# A minibinder against pyridoxal phosphate homeostasis protein

A proline on an exposed helix sits at the centre of this site on pyridoxal phosphate homeostasis protein from Pseudomonadota, with hydrophobic neighbours and an acidic rim. The 63-residue binder lays two helices and their connecting loop over it. Nothing here is measured: structures and outcomes alike are computed predictions.

Target: MPENDAAVGRQQRGEFDKAGPRPFVAEQPEFRQGVARAHRASYRRVASARNARDESGTMSEAAERLAEVQGHIADAAQRAQRRAGDICLIAVSKTHDAPAIRPLIAAGQRHFGENRVQEAAAKWPELRAETPGIMLHLIGQLQSNKAEEAVALFDAIHSVDRPSLVQALAKACAKAGRQPQLFVQVNIGDEEQKGGCAVAGLPALLTEAKEAGLTIDGLMAIPPADIEPAPFFALLDELAERHGLPLRSMGMSGDYETAVMLGATHVRVGTALFGPRG

Starting binder: MFDLDLDDLEFDGFSDEMIEELKESFKILFEFFKKNPDFFDKDDFLKIFKKSKKSYKQLILNK

Backbone model:
Amino acid sequence: MPENDAAVGRQQRGEFDKAGPRPFVAEQPEFRQGVARAHRASYRRVASARNARDESGTMSEAAERLAEVQGHIADAAQRAQRRAGDICLIAVSKTHDAPAIRPLIAAGQRHFGENRVQEAAAKWPELRAETPGIMLHLIGQLQSNKAEEAVALFDAIHSVDRPSLVQALAKACAKAGRQPQLFVQVNIGDEEQKGGCAVAGLPALLTEAKEAGLTIDGLMAIPPADIEPAPFFALLDELAERHGLPLRSMGMSGDYETAVMLGATHVRVGTALFGPRG
Amino acid sequence: MFDLDLDDLEFDGFSDEMIEELKESFKILFEFFKKNPDFFDKDDFLKIFKKSKKSYKQLILNK
Repeated sequence: MPENDAAVGRQQRGEFDKAGPRPFVAEQPEFRQGVARAHRASYRRVASARNARDESGTMSEAAERLAEVQGHIADAAQRAQRRAGDICLIAVSKTHDAPAIRPLIAAGQRHFGENRVQEAAAKWPELRAETPGIMLHLIGQLQSNKAEEAVALFDAIHSVDRPSLVQALAKACAKAGRQPQLFVQVNIGDEEQKGGCAVAGLPALLTEAKEAGLTIDGLMAIPPADIEPAPFFALLDELAERHGLPLRSMGMSGDYETAVMLGATHVRVGTALFGPRG
Repeated sequence: MFDLDLDDLEFDGFSDEMIEELKESFKILFEFFKKNPDFFDKDDFLKIFKKSKKSYKQLILNK
């Protein structure tokens, strides 16, 4: 029975286009290398395309890692009777500098995730000026006093989890005249020292966001460490369905295939794309 | 109110280790659902269980 028919399987491109500048889920990356290559040539005219090929060892490794992860996503999607293009791969670039990121951009990756607004502000304006179509995702906790900077810099925020942040984001979006994609983060494992909205508080938080003029596009979760994540992914998928939300941000380097099987629309992959950190 | 015994859940085709890991995760969810009876009942729990098990069969046991 195909599971990608109703809620997740069909990317409703028209709806995302009408709802504003929503990133279309990961449909373009590797097929647009020709376009991305032209932009890379622009930023490195002096280095020329021949020199970029001479440095391709690093770019070749990044391209190989990207292709491997994309292949695993496609395989999981096929088994779940979903289209690979309906899953957005977010390259988690926290702690990596621009030289480490550029090989993935050169390989066609456009969606990147950051944990901290200040780190992203330091490195992404230059990278975005070099390559059109970069989509930035804030996947870490957001302090309310950084809401204006986050709205200005990011295309998506995955960590909305409390009334004070809802109100700060509503003010920031009204002031900026734009709204990023928003995911409510759910404390899916009920862990006392973790971020995320309690499940019991989710309906009230969603109502408050709507009344404040925000559109919530999906839910995000990070299951408890070191246990089987599938039941938690299944729960997040059910919560999103229950509240009529189309997007599910779940799954990381160790479990994104399982997350795709269970309805993920956004997966957040770091080490599998950048390699282990020293 | 849950009258469900986790030991009665069917895990056909899974290794003993995998069954134990899944039961650990479901124990956490079971307690979670019990703490939130206004939002979840037994049928909700069984739905999560069936979805999780089906996904595992499709990913791990049956290509």

Each mutant is compared with the template, meaning the best design so far. Swaps are always in the binder.

## Along the acidic rim

The first mutant is F40→Y/K51→R/Q58→E. Loop residue F40 rests on the target's V199, L235, L239 and R242. In helix 2, K51 forms salt bridges with target D237 and E238, and Q58 touches target M261. Applied to the template, the set is predicted to be binding-neutral and is not kept. Y40 loses the target leucines, while R51 gives up E238, keeps D237 and hydrogen-bonds to the target's L262 backbone. E58 stays on M261. Gains and losses may cancel.

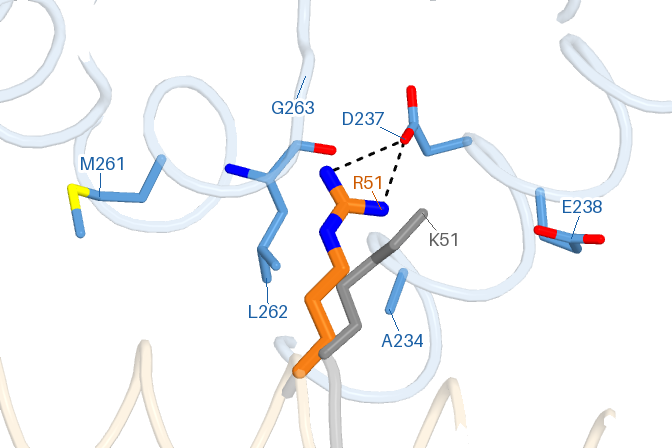
K51→R near target D237, E238 and L262, with the old side chain gray, the new one orange and target residues blue. Here and below, any dashes link polar atoms that lie close in one sampled model; only those that persist from model to model count as bonds in the text.

S25→G removes a helix 1 side chain that hydrogen-bonds to the target's E228 backbone and lies against the central proline, P231. Predicted binding holds, and the template stays. G25 only grazes target I227, P231 and F232, so this design seems able to spare the hydrogen bond.

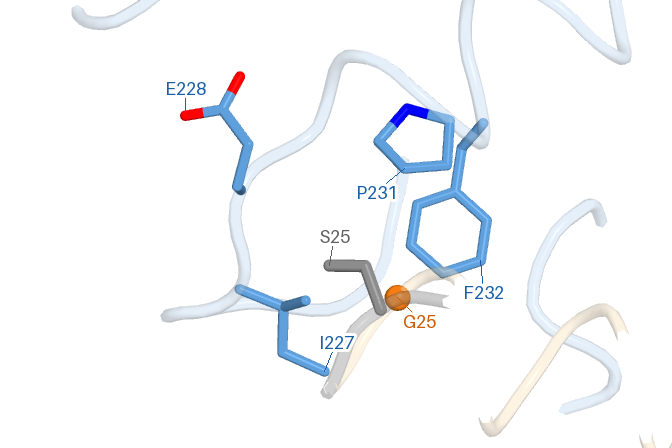
S25→G beside target I227, E228, P231 and F232.

E21→L replaces a helix 1 glutamate close to the like charge of target E228. The mutant shows unchanged binding in the model and is set aside. L21 hardly reaches E228, and the repulsion it removes is probably minor.

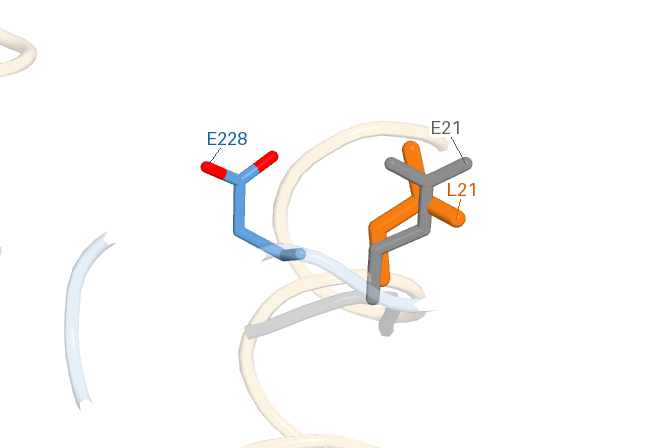
E21→L beside target E228.

Next is L22→A/I48→R/S55→D. L22, in helix 1, contacts target E228 and P231. In helix 2, I48 covers target P231, A234, L235 and E238, and S55 meets L262. These swaps greatly weaken predicted affinity and are dropped. No reliable bound arrangement emerges. Putting charges against hydrophobic surface is a plausible cause, but no single swap can be blamed.

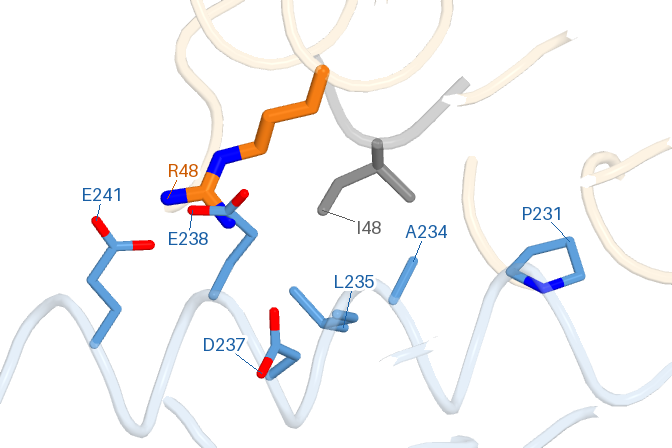
I48→R, laid onto the earlier design's pose, near target P231, A234, L235 and E238.

## Helix 1 beside the proline

I28→A shortens a side chain that leans on target F232. Once it is made, the modelled interaction is strengthened, and this mutant becomes the template. A28 still touches F232, and binder F32 now reaches target I188, though some packing on P231, A234 and L235 is lost. The smaller residue may let helix 1 settle differently, and alanine also favors a helix.

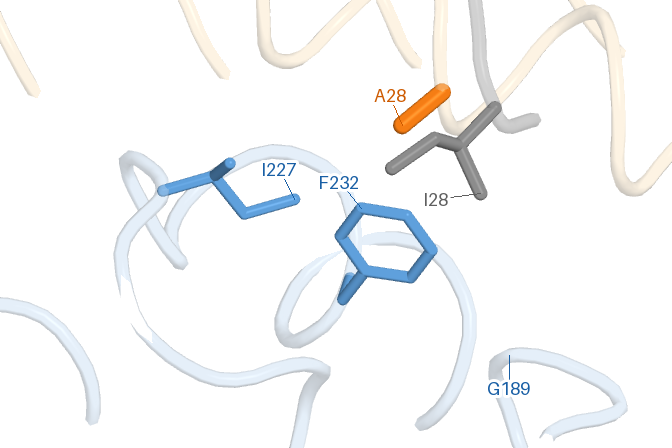
I28→A near target G189, I227 and F232.

S25→G returns on this template, where the serine still bonds to the target's E228 backbone and touches E228 and P231. This time the mutant loses predicted affinity and is discarded. G25 makes only glancing contacts. The hydrogen bond, or serine's lower flexibility, may matter more alongside A28; the same swap can evidently fare differently in different backgrounds.

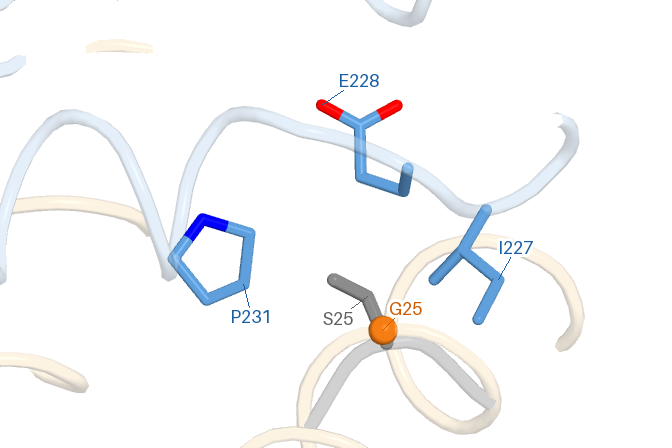
S25→G near target I227, E228 and P231, with the old binder laid onto the new pose.

S25→H puts a ring in place of that same hydrogen-bonding serine. Applied to the template, it strongly disfavors binding in the prediction and is not kept. H25 touches target E228 but loses the backbone bond and the P231 contact. Since glycine costs less, crowding probably adds to the loss of the bond.

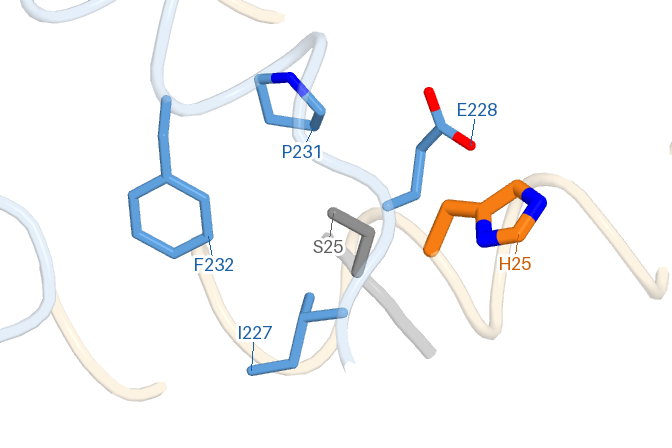
S25→H beside target I227, E228, P231 and F232.

## Where both helices meet the central helix of the site

In L22→Y/D44→Q/S52→E, the old L22 grazes target E228, while in helix 2 D44 forms a salt bridge with target R242 and S52 sits on A230 and P231. Predicted binding worsens sharply, so the template stands. Y22 lies against E228, Q44 loses the bridge, and E52 extends to L262. The lost charge pair or a carboxylate in a nonpolar spot could be responsible; the effects cannot be separated.

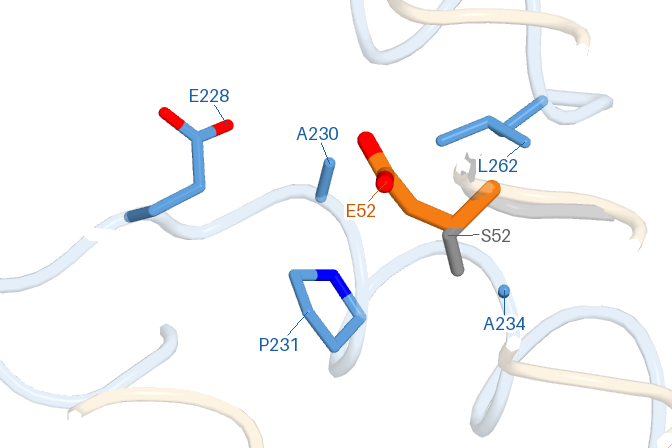
S52→E among target A230, P231, A234 and L262.

S52→A alone removes the hydroxyl from the residue over target A230 and P231. The mutant shows about the same computed binding and is not adopted. A52 retains only A230, suggesting that a small residue suffices without the hydroxyl.

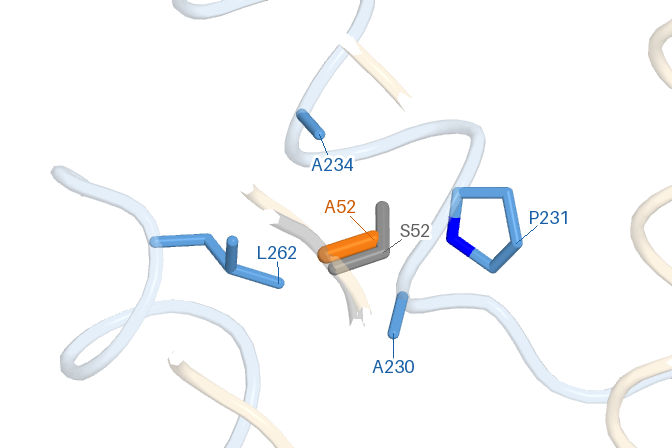
S52→A near target A230 and P231.

## The pocket between the target's loop and helices

F32→R replaces the helix 1 ring that contacts target I188, G189, D190, V199 and L235. The swap weakens predicted affinity and is left out. R32 hydrogen-bonds to the G189 backbone and touches D190, but abandons I188, V199 and L235. The polar contact apparently cannot repay the lost hydrophobic packing.

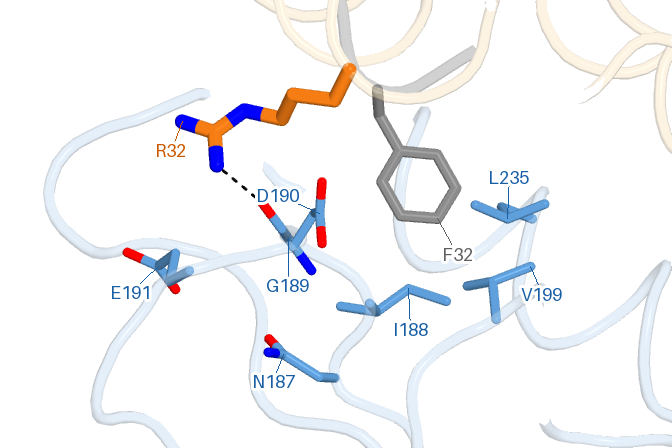
F32→R near target I188, G189, D190, V199 and L235.

F32→W offers the same pocket a larger aromatic. Once it is made, the modelled interaction is severely undermined, and F32 stays. W32 holds target D190, V199 and L235 but loses I188 and G189, and binder A28 leaves target F232. The indole may be too bulky to seat without shifting the helix.

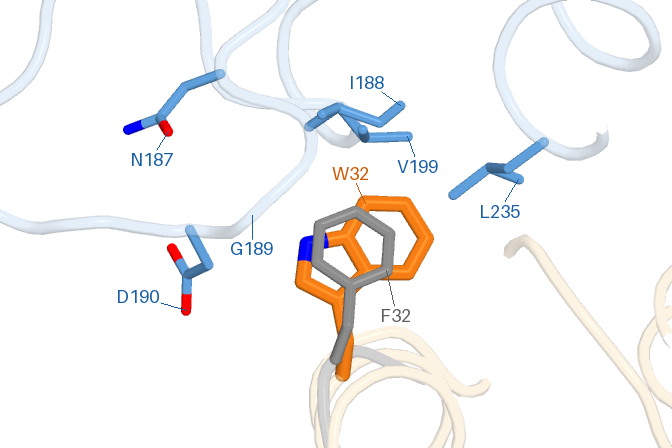
F32→W near target I188, G189, D190, V199 and L235.

## Across the helices and connecting loop

S55→A alters a helix 2 serine that now hydrogen-bonds to the target's M261 backbone and touches M261 and L262. The mutant gains predicted affinity and becomes the template. A55 keeps the packing without the bond, and binder Q58 regains target M261. A helix-favoring methyl group likely suits this nonpolar patch better than a hydroxyl.

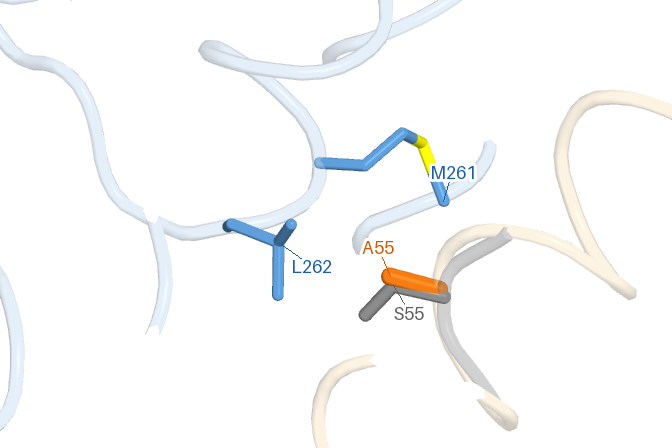
S55→A against target M261 and L262.

S25→E/F26→W/F40→M changes the serine bonded to target E228, its neighbour on P231, and the loop ring on V199, L235 and L239. Applied together, the swaps heavily disfavor predicted binding and are dropped. The model finds no dependable placement for the binder. A bulky acid beside E228 would fit the earlier sensitivity of position 25, but the other swaps may contribute.

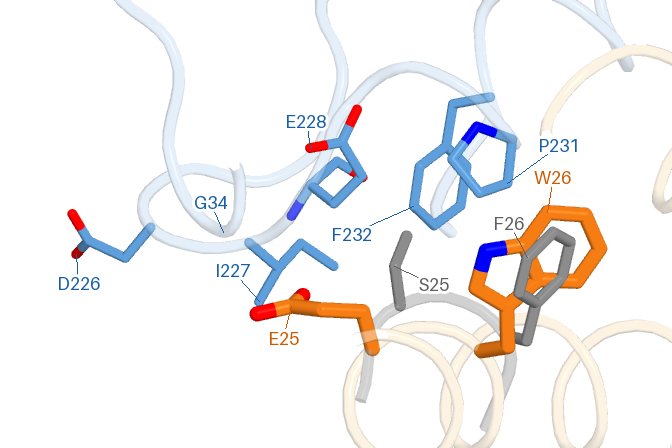
S25→E and F26→W near target I227, E228, P231 and F232.

L59→V/N62→S/K63→R reworks the C-terminus. L59 lies on target E257, T258 and M261; N62 touches target R79 and makes a backbone hydrogen bond with it; K63 grazes R79. Predicted binding improves, and all three swaps enter the template. V59 keeps E257 and T258, while S62 and R63 only brush target R79 and G254, respectively. Farther off, binder F32 picks up target G189 and D190. The thinner local contacts do not explain the gain, and no one swap can take credit.

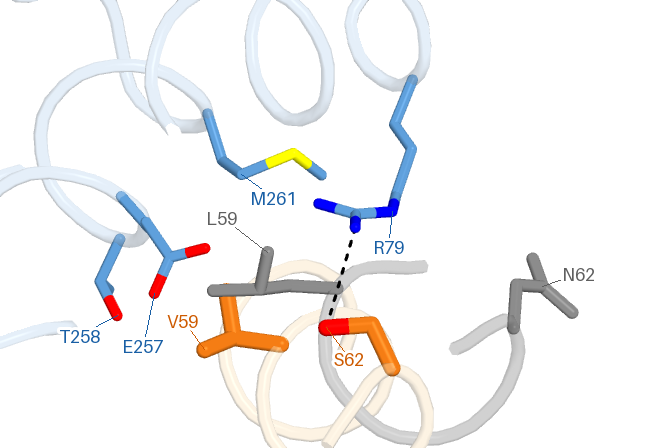
L59→V and N62→S near target R79, E257, T258 and M261.

F39→A trims a loop residue that rests on target V199 and A200 and bonds through its backbone to R242. The mutant shows unchanged predicted binding, and the template is retained. A39 loses the packing but keeps the hydrogen bond, so the ring seems dispensable.

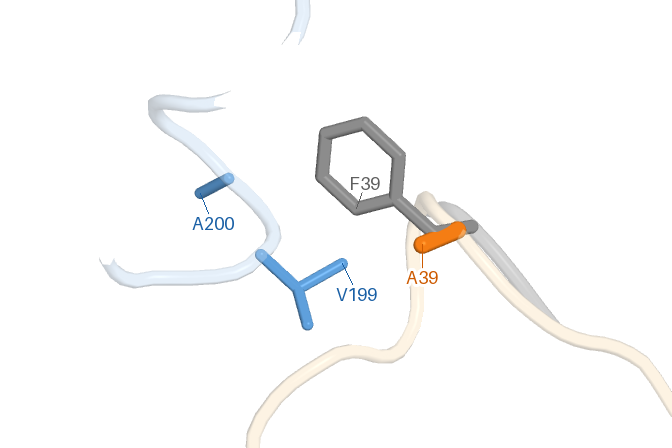
F39→A beside target V199 and A200.

## What the site asks of a binder

The best design carries I28→A/S55→A/L59→V/N62→S/K63→R. It is predicted to bind far better than the start, with a confidently modelled interface.

Final binder: MFDLDLDDLEFDGFSDEMIEELKESFKALFEFFKKNPDFFDKDDFLKIFKKSKKAYKQVILSR

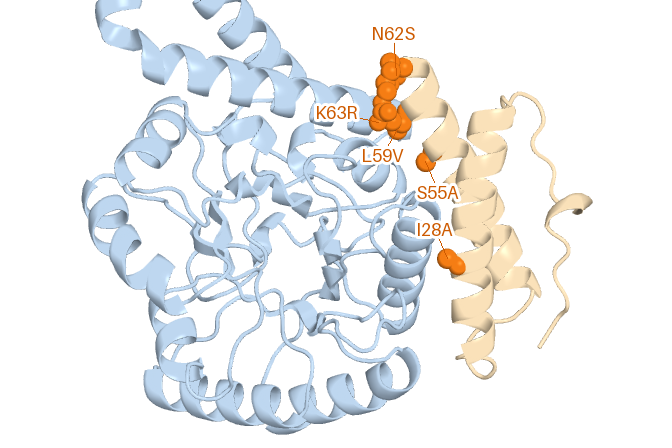
The final complex, with the target pale blue, the binder pale orange and side chains that differ from the start as orange spheres.

The predictions favor a hydrophobic core over target P231, F232, L235 and V199, supplied by binder F26, L29, F32, F40 and I48. Of these, only F32 is tested alone, and phenylalanine beats both arginine and tryptophan. Close approaches favor small side chains: serine at binder position 25 for the target's E228 backbone, alanine at 28 and 55, and serine or alanine at 52. At the rim, binder K35, D44 and K47 pair with target D190, R242 and E238, though their individual worth is untested. Binder positions 21 and 39 look tolerant.

The predictions argue against extra bulk at binder positions 25 and 32, and against glycine at 25 once A28 is present. Less certainly, since the evidence comes from combined swaps, they discourage charges at 48, 52 and 55, where helix 2 meets the target's nonpolar surface.